# Fitting an antibody Fv to an archaeal ArsR family regulator

This site on an ArsR family transcriptional regulator from Archaea poses a mixed chemical problem. Short helices and loops put acids, bases, aromatic rings and exposed backbone close together, so a binder has to cover nonpolar surface while satisfying the polar groups it buries.

Target: MESHEDIHVQITELKKDIEEIKRHVVTDVHQVQHIPAQPTSFDIGTCADLFKALANEERLKLLVVLESDDLYFSQLVEATTLDHSPLRFHLTVLRDVGLISQERFRGKYGITDLGKRALEMASYFYNVMYPEKE

Starting Fv: VH: EVQLVESGGGLVQPDGSLRLSCAVSGYSLGSLILINWIRQTPGKGLEWVASVFTGIAERYNPSVKGRITISRDGSKNTFYLQMNSLRAEDTAVYYCAKSSVIDDLPVPDVWGQGTLVTVSS VL: DIQLTQSPSSLSASVGDRVTITCRASKSVNDGYDDLLNWYQQKPGRAPKLLIYAASSLHSGVPSRFSGSGSGTDFTLTISSLQPEDFATYYCQQSYRRPYTFGQGTKVEIK

Backbone model:
């Protein structure tokens, strides 16, 4: 079981590993030709919003459920331990960042292509942080 | 058309066990279905006991906590209600009911005929 | 848990009468869009039959003399002109919060 402090430590170590890889590649290229230094190359604000939406156990579970089937709100109530109000809140958070969509008012919810990629990235991130023994 | 038939009721002694069956027809094996178990006594009326949303979730009334489980035969369209440590207050007619999605709402609208469970010494 | 209290517990009426049954929930059953309250009819020896869902929506195949009204905590089932086949016990049921619960029933008898 991980705490907020454990998560921060893991993120810091990942950042260090990425920077080390970048330095190795830069050093090799620099010996042959001029290289650019690129500390960041992504929209930090958009990325933070995406991580905020994913940083919740119930929302991750919702993405997993919706990856398998498109479901009505009432079916999602039956599929989760959430009551109506918390469920509507979490669905709104996921929809606002584009991870899920709803076909029409009171229609089925489904995971979007962005949602599928986000879930794949979450799985990849977990496997990097907790590699299986070989 | 979906139809439900309960069976397996009967007389059982206190602290005994019984397994009820709900045979479902008109439903494709492997499709999503929401099945409810609801029981009825003259004194307590209608009481929701448990539900299963196939492959996704099982939910139980706290009043039957730890004594009742739902299961399914993966090769059949049959749902089971396993009841253990039976008590006098478990005496009831047990119904299975399918919830349909009507206007985005899950509503128990197709019911079986019920099966009687009697717990007596 | 959300308790549902029906009134009256029983009533006697004649064919053609207007019948009104009430159901009061101990807490609101409105989810922001719908009132998650259903009405069932049950005749002796038979399973309950759905009449009304979402407080006021008439289920397919149910005669138009049945209607539902109300919101939040207070709901009413009305039979506009009682027919001989309407002698039964009527139950309200909420699907807002687990455990889902039923009212105690209202028995409608012929006078």
């Amino acid at each position: 079981m991980e705490s907020h402090e454990d998560i921060h430590v893991q993120i810091t170590e990942l950042k260090k590993d990425i920077e080390e890889i970048k330095r190795h590649v830069v050093t090799d290229v620099h010996q042959v030709q001029h290289i650019p230094a690129q500390p960041t190359s992504f929209d930090i604000g958009t990325c933070a919003d995406l991580f905020k939406a994913l940083a919740n156990e119930e929302r991750l579970k919702l993405l997993v459920v919706l990856e398998s089937d498109d479901l009505y709100f009432s079916q999602l109530v039956e599929a989760t331990t959430l009551d109506h109000s918390p469920l509507r809140f979490h669905l709104t958070v996921l929809r606002d960042v584009g991870l899920i969509s709803q076909e029409r008012f009171r229609g089925k919810y489904g995971i979007t292509d962005l949602g599928k990629r986000a879930l794949e990235m979450a799985s990849y991130f977990y496997n990097v942080m907790y590699p299986e023994k070989e | 058309e979906v139809q439900l038939v309960e069976s397996g009721g009967g007389l059982v002694q206190p602290d005994g066990s019984l397994r009820l069956s709900c045979a479902v027809s008109g439903y494709s094996l492997g499709s999503l279905i929401l099945i409810n178990w609801i029981r009825q006594t003259p004194g307590k009326g209608l009481e929701w006991v448990a539900s299963v949303f196939t492959g996704i979730a099982e939910r139980y009334n706290p009043s039957v906590k730890g004594r009742i489980t739902i299961s399914r035969d993966g090769s059949k369209n049959t749902f089971y209600l396993q009841m253990n440590s039976l008590r006098a207050e478990d005496t009831a007619v047990y119904y299975c009911a399918k919830s349909s999605v009507i206007d985005d709402l899950p509503v128990p609208d197709v019911w079986g005929q019920g099966t009687l469970v009697t717990v007596s010494s | 848990d959300i308790q549902l209290t029906q009134s009256p517990s029983s009533l006697s009426a004649s064919v053609g009468d207007r019948v009104t049954i009430t159901c009061r929930a101990s807490k609101s059953v409105n989810d922001g869009y719908d009132d998650l309250l259903n009405w069932y009819q049950q005749k002796p020896g038979r399973a309950p039959k759905l009449l009304i869902y979402a407080a006021s929506s008439l289920h397919s195949g149910v005669p138009s003399r049945f209607s539902g009204s109300g919101s939040g905590t207070d709901f009413t089932l009305t039979i506009s002109s009682l027919q001989p086949e309407d002698f039964a016990t009527y139950y309200c049921q909420q699907s807002y919060r687990r455990p889902y619960t039923f009212g105690q029933g209202t028995k409608v008898e012929i006078k």

Nothing here has been assayed: all structures and binding effects come from a model. HC and LC mark the antibody's heavy and light chains, numbered sequentially, and residues without either label belong to the target. Each variant is built on the best design so far, called the reference.

## Polar contacts across the site

The first variant has LC D to W at position 34 and LC Y to W at position 100. The aspartate forms a salt bridge with R106, and the tyrosine packs against E78 and hydrogen-bonds to it. Against the reference, predicted binding is inferior. No reliable pose emerges, perhaps because indoles replace both a charge partner and a hydroxyl.

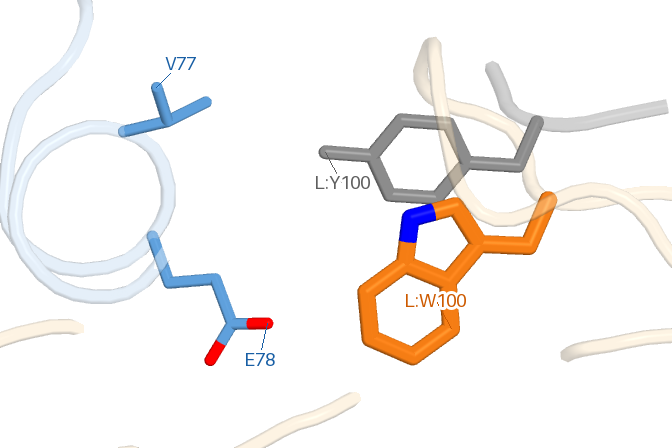
LC Y to W at position 100 near V77 and E78, with the old side chain gray, the new one orange and target residues blue. In every panel, a dashed line is a polar contact in that particular model; some don't hold up in repeat predictions, and the text doesn't count them.

Next come HC R to N at position 59 and LC R to K at position 97, whose arginines bond to the T80 backbone and pair with D83, respectively. This variant is a stronger predicted binder and becomes the reference. HC N59 reaches the backbone of both E78 and T80, while LC K97 simply packs against D83. HC I56 also gains V65, and LC R98 gains T81. The shorter amide may fit this backbone better, though either substitution could be responsible.

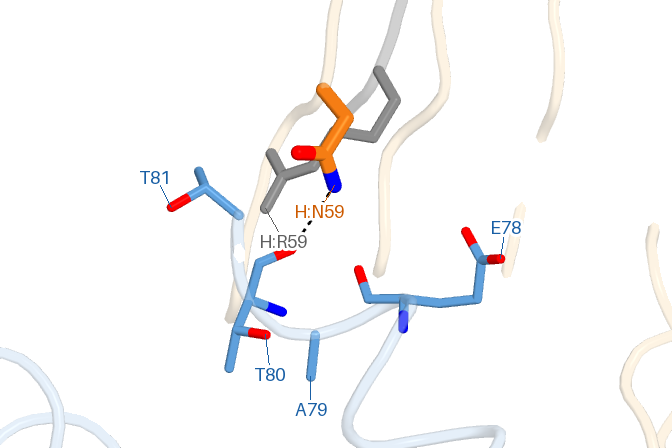
HC R to N at position 59 beside E78, A79, T80 and T81.

## The helix around E78 and the H84 side

HC F to Y at position 53, HC I to G at position 56 and LC R to S at position 98 go in together. The phenylalanine covers L71, Q75, E78 and A79, and the isoleucine touches V65 and A79. The arginine bonds to the backbone of V77, T80, T81 and L82. The set is expected to weaken the complex greatly. The model finds no dependable pose, plausibly because glycine sheds packing and serine cannot span those backbone groups.

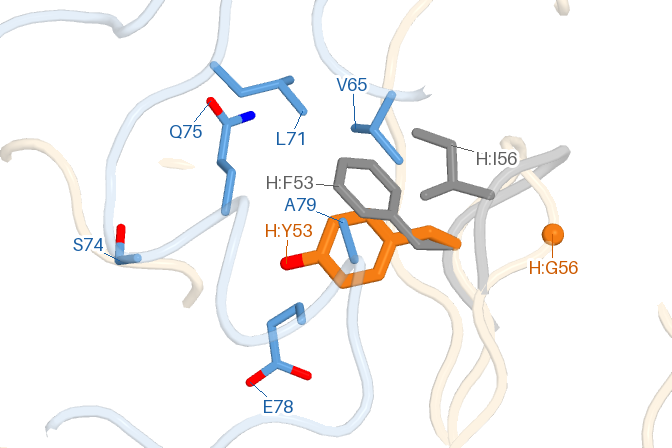
HC F to Y at position 53 and I to G at position 56, overlaid on the earlier pose near V65, L71, Q75, E78 and A79.

Another variant combines LC D to F at position 31, Y to F at position 96 and R to S at position 98. Besides the arginine's backbone network, this involves two residues lying against H84, with the aspartate also pairing with R88. Computed binding is far inferior. The pose is uncertain, and losing polar anchors at two places is a possible cause.

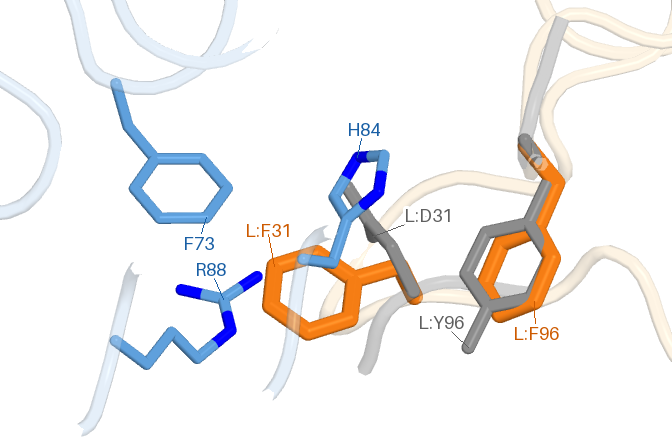
LC D to F at position 31 and Y to F at position 96, overlaid on the earlier pose near F73, H84 and R88.

Now take HC L to F at position 32, F to L at position 53 and N to R at position 59. The old residues contact D69, the patch around A79 and the E78/T80 backbone, respectively. The result is a much weaker predicted binder, with no settled pose. The starting design accommodates HC R59, so the reshaped hydrophobic side chains are the likelier culprits.

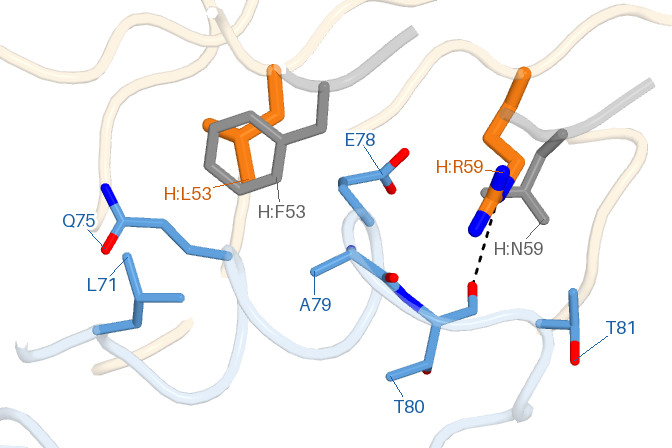
HC F to L at position 53 and N to R at position 59 near L71, Q75, E78, A79 and T80.

LC Y to F at position 33, Y to L at position 96 and R to Q at position 98 alter contacts with R88/F105/R106, H84 and the V77 to L82 backbone, in that order. They are expected to weaken the complex. No trustworthy pose results. Glutamine can donate hydrogen bonds, but it may lack the reach and charge needed here.

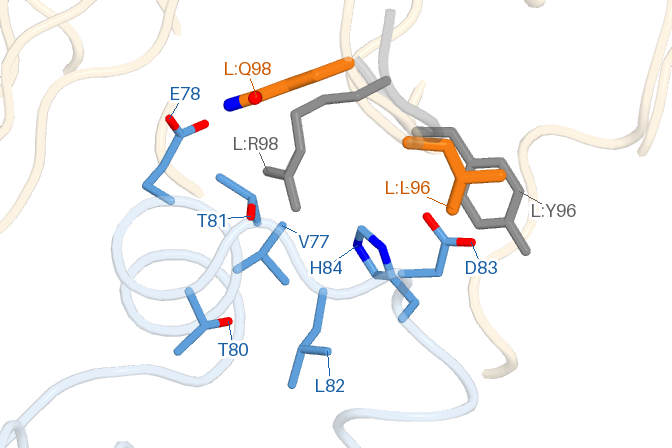
LC R to Q at position 98 and Y to L at position 96 near V77, T80, T81, L82 and H84.

LC R to Q at position 98 recurs with LC Y to H at position 96 and HC L to F at position 32, changing the residues on that backbone, H84 and D69. Modelled binding is far inferior, and the pose is again unresolved. Four losing variants now lack LC R98, which implicates it without isolating it.

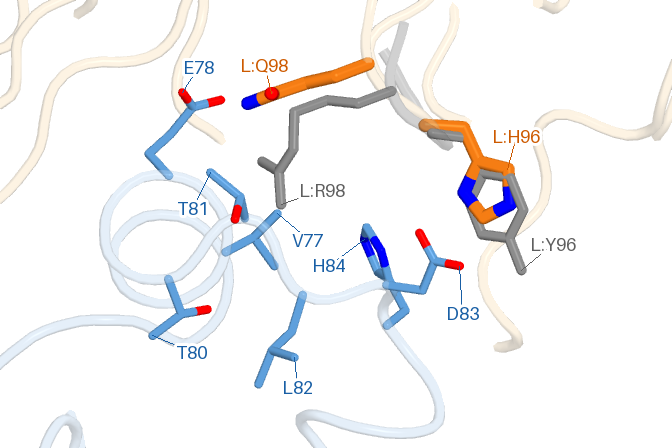
LC R to Q at position 98 and Y to H at position 96 near V77, T80, T81, L82 and H84.

## HC CDR3 and its neighbors

HC S to F at position 51 and V to Y at position 101 enlarge a serine that grazes E78 and a valine resting on Y72 and Q75. This is a weaker predicted binder. No clear pose is available, but two added rings could crowd the helix.

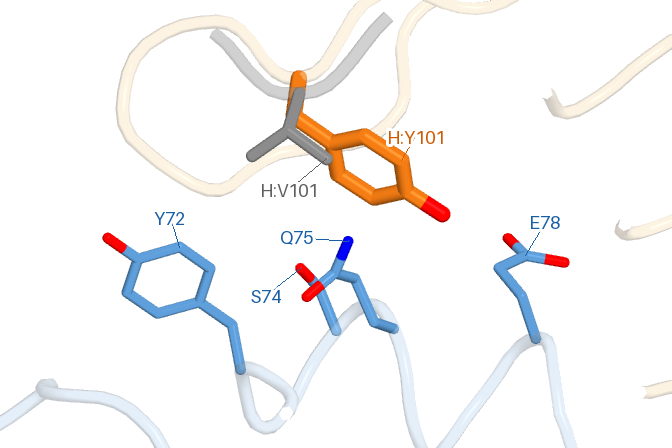
HC V to Y at position 101 near Y72, S74, Q75 and E78.

HC V to L at position 101 comes with HC L to D at position 34 and LC D to S at position 31. The originals touch Y72/Q75, E78 and H84/R88, respectively. These substitutions are expected to weaken the complex. The pose is doubtful, though an acid beside E78 and one fewer beside R88 both look electrostatically costly.

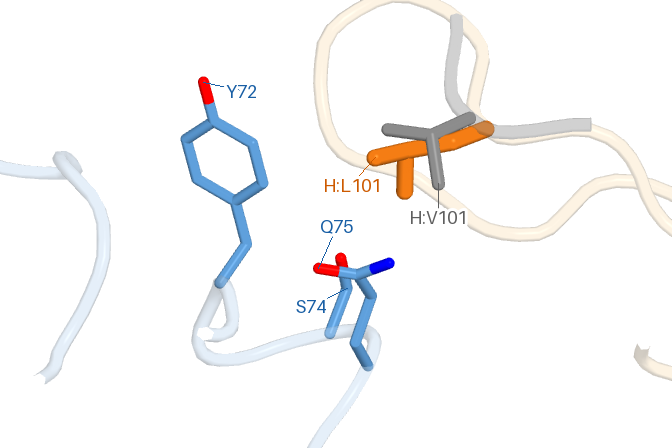
HC V to L at position 101 near Y72, S74 and Q75.

Next are HC P to V at position 106, HC P to I at position 108 and LC S to N at position 95. The first proline packs against S74 and E78, the second has no consistent contact, and the serine brushes H84. Predicted binding is far superior, and all three carry forward.

HC V106 adds Q75 packing and a backbone hydrogen bond to S74. HC I108 still makes no regular contact, and LC N95 only skims E78 and H84. New salt bridges join HC D104 to R104 and LC R98 to E78. Removing prolines frees backbone NH groups and may let the loop settle better, but the credit belongs to the set.

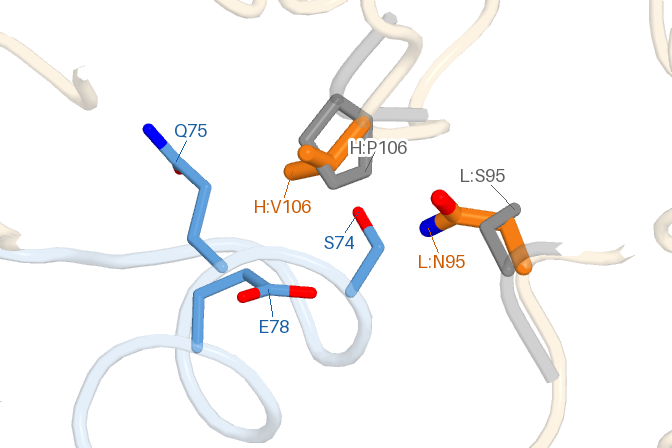
HC P to V at position 106 and LC S to N at position 95 near S74, Q75 and E78.

HC L to Y at position 34 and LC Y to I at position 100 change two residues on E78. They come with LC D to N at position 31, which sits against H84 and R88. This is a much weaker predicted binder. HC Y34 and LC N31 keep the old contacts, but LC I100 disengages, and backbone bonds to T80 and T81 disappear. Losing the hydroxyl that holds E78 may loosen the surrounding network.

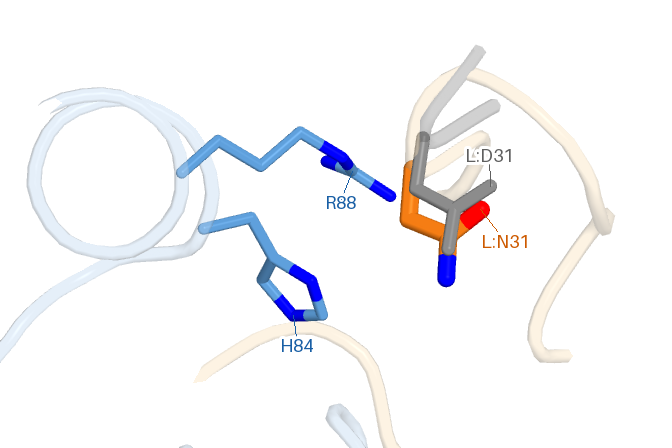
LC D to N at position 31 beside H84 and R88.

HC A to L at position 57, V to T at position 101 and V to Q at position 106 replace residues on A79, Y72/Q75 and S74/Q75/E78. They are expected to leave the complex about unchanged, so the reference stays. The leucine extends to T80 and T81, and the glutamine bonds to S74. However, the threonine loses Q75 and the R104 salt bridge goes, so gains and losses may cancel.

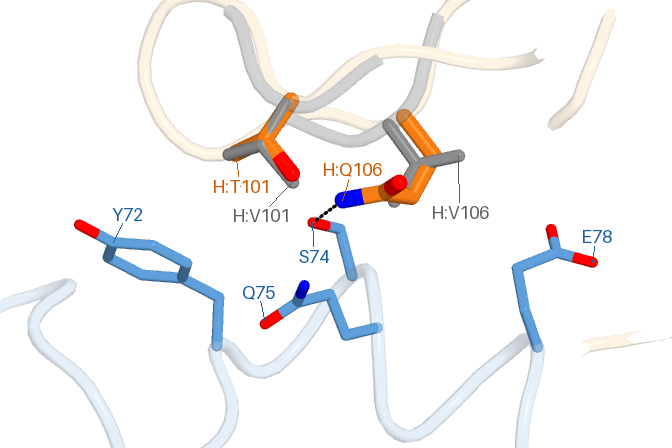
HC V to Q at position 106 and V to T at position 101 near Y72, S74, Q75 and E78.

## The basic flank and the helix face

HC D to E at position 104 changes an acid contacting Y72, S74 and R104. With it come HC V to L at position 107, which lacks a lasting contact, and LC L to F at position 36, which just reaches H84. Computed binding is superior, making this the reference.

HC E104 keeps Y72 and R104, while HC L107 still has no stable partner. LC F36 packs against H84, and LC D31 gains a hydrogen bond to that histidine. Better enclosure of H84 may outweigh the lost backbone bonds to S74 and T81.

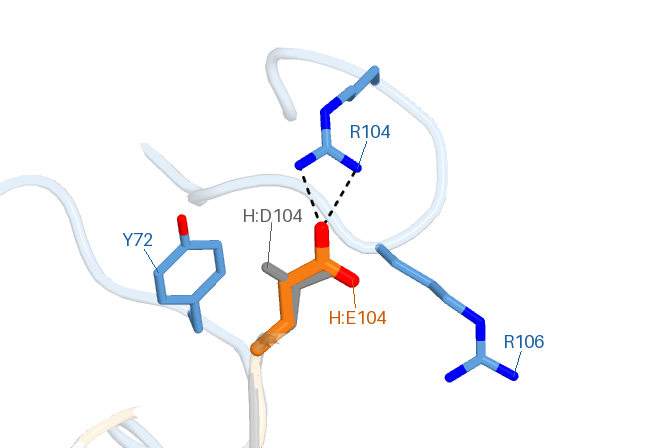
HC D to E at position 104 near Y72, R104 and R106.

LC D to Y at position 31, Y to K at position 33 and Y to N at position 100 replace the partners of H84/R88, R88/F105 and E78. The variant is a weaker predicted binder. LC Y31 packs against F73, H84 and S85 but gives up the salt bridge. LC K33 sits near the like-charged R106, and LC N100 lets go of E78. Poorer charge matching probably contributes.

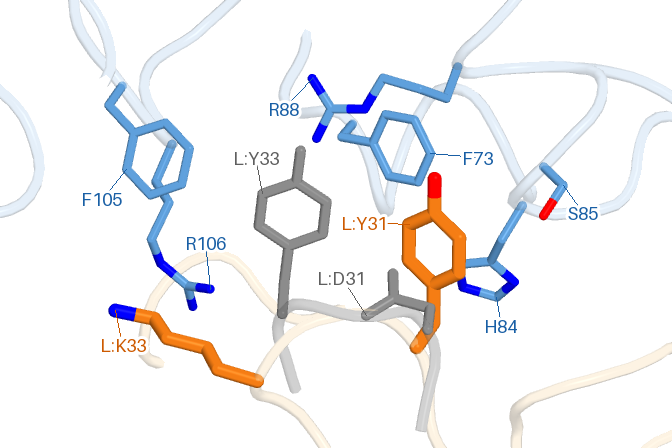
LC D to Y at position 31 and Y to K at position 33 near F73, H84, R88, F105 and R106.

HC L to N at position 34, HC F to I at position 53 and LC F to T at position 36 change the packing on E78, Q75/E78/A79 and H84. They are expected to weaken the complex sharply. No convincing pose forms, possibly because so much nonpolar surface is removed.

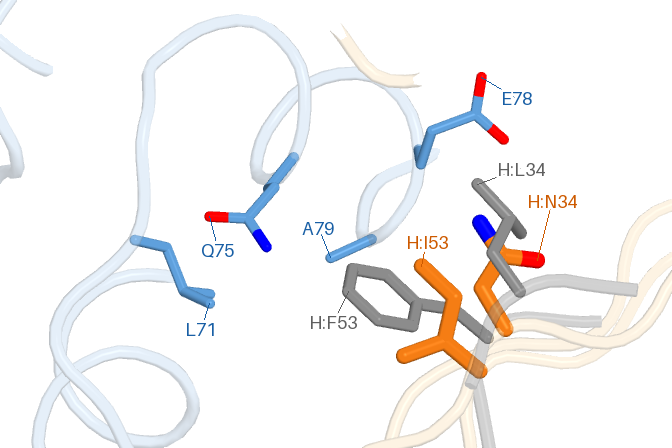
HC F to I at position 53 and L to N at position 34 near L71, Q75, E78 and A79.

HC L to F at position 34, S to G at position 51 and F to N at position 53 change three residues around E78, the last also covering Q75 and A79. Predicted binding is inferior. HC F34 takes over that patch, HC N53 bonds to the E78 backbone, and HC G51 loses touch. HC L32 shifts from D69 to L71, and HC I56 leaves A79. The relocated ring apparently compensates only in part.

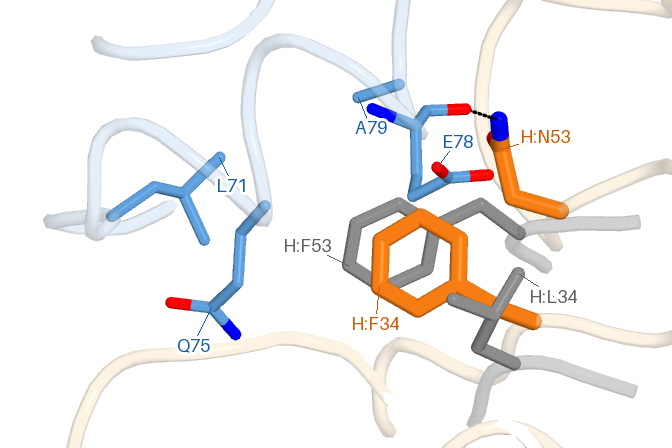
HC F to N at position 53 and L to F at position 34 near L71, Q75, E78 and A79.

## What the site asks of a binder

The overall best design carries HC N59, E104, V106, L107 and I108, plus LC F36, N95 and K97. It has a confidently modelled interface and is predicted to bind far better than the start.

Final Fv: VH: EVQLVESGGGLVQPDGSLRLSCAVSGYSLGSLILINWIRQTPGKGLEWVASVFTGIAENYNPSVKGRITISRDGSKNTFYLQMNSLRAEDTAVYYCAKSSVIDELVLIDVWGQGTLVTVSS VL: DIQLTQSPSSLSASVGDRVTITCRASKSVNDGYDDFLNWYQQKPGRAPKLLIYAASSLHSGVPSRFSGSGSGTDFTLTISSLQPEDFATYYCQQNYKRPYTFGQGTKVEIK

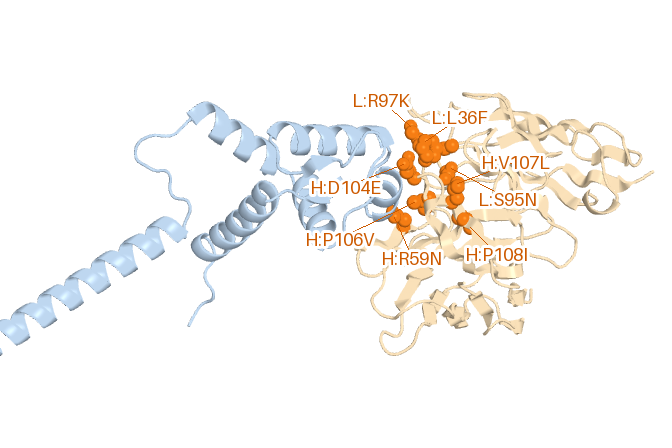
The final complex, with the target pale blue, the binder pale orange and side chains that differ from the start as orange spheres.

Substitutions always came in groups, so preferences at single positions are inferences. The predictions favor surrounding E78 with a hydroxyl at LC Y100, nonpolar packing from HC L34 and F53, and an arginine at LC R98 that also grips the nearby backbone. An amide at HC N59 suits the T80 backbone, and compact side chains at HC positions 101 and 106 fit the Y72 to Q75 stretch.

They also favor rings at LC F36 and Y96 against H84, and acids at LC D31, LC D34 and HC E104 facing R88, R106 and R104. They argue against like charges near E78 or R106, added bulk at HC position 101, prolines at HC positions 106 and 108 together, and replacing HC F53, LC D31, LC R98 or LC Y100.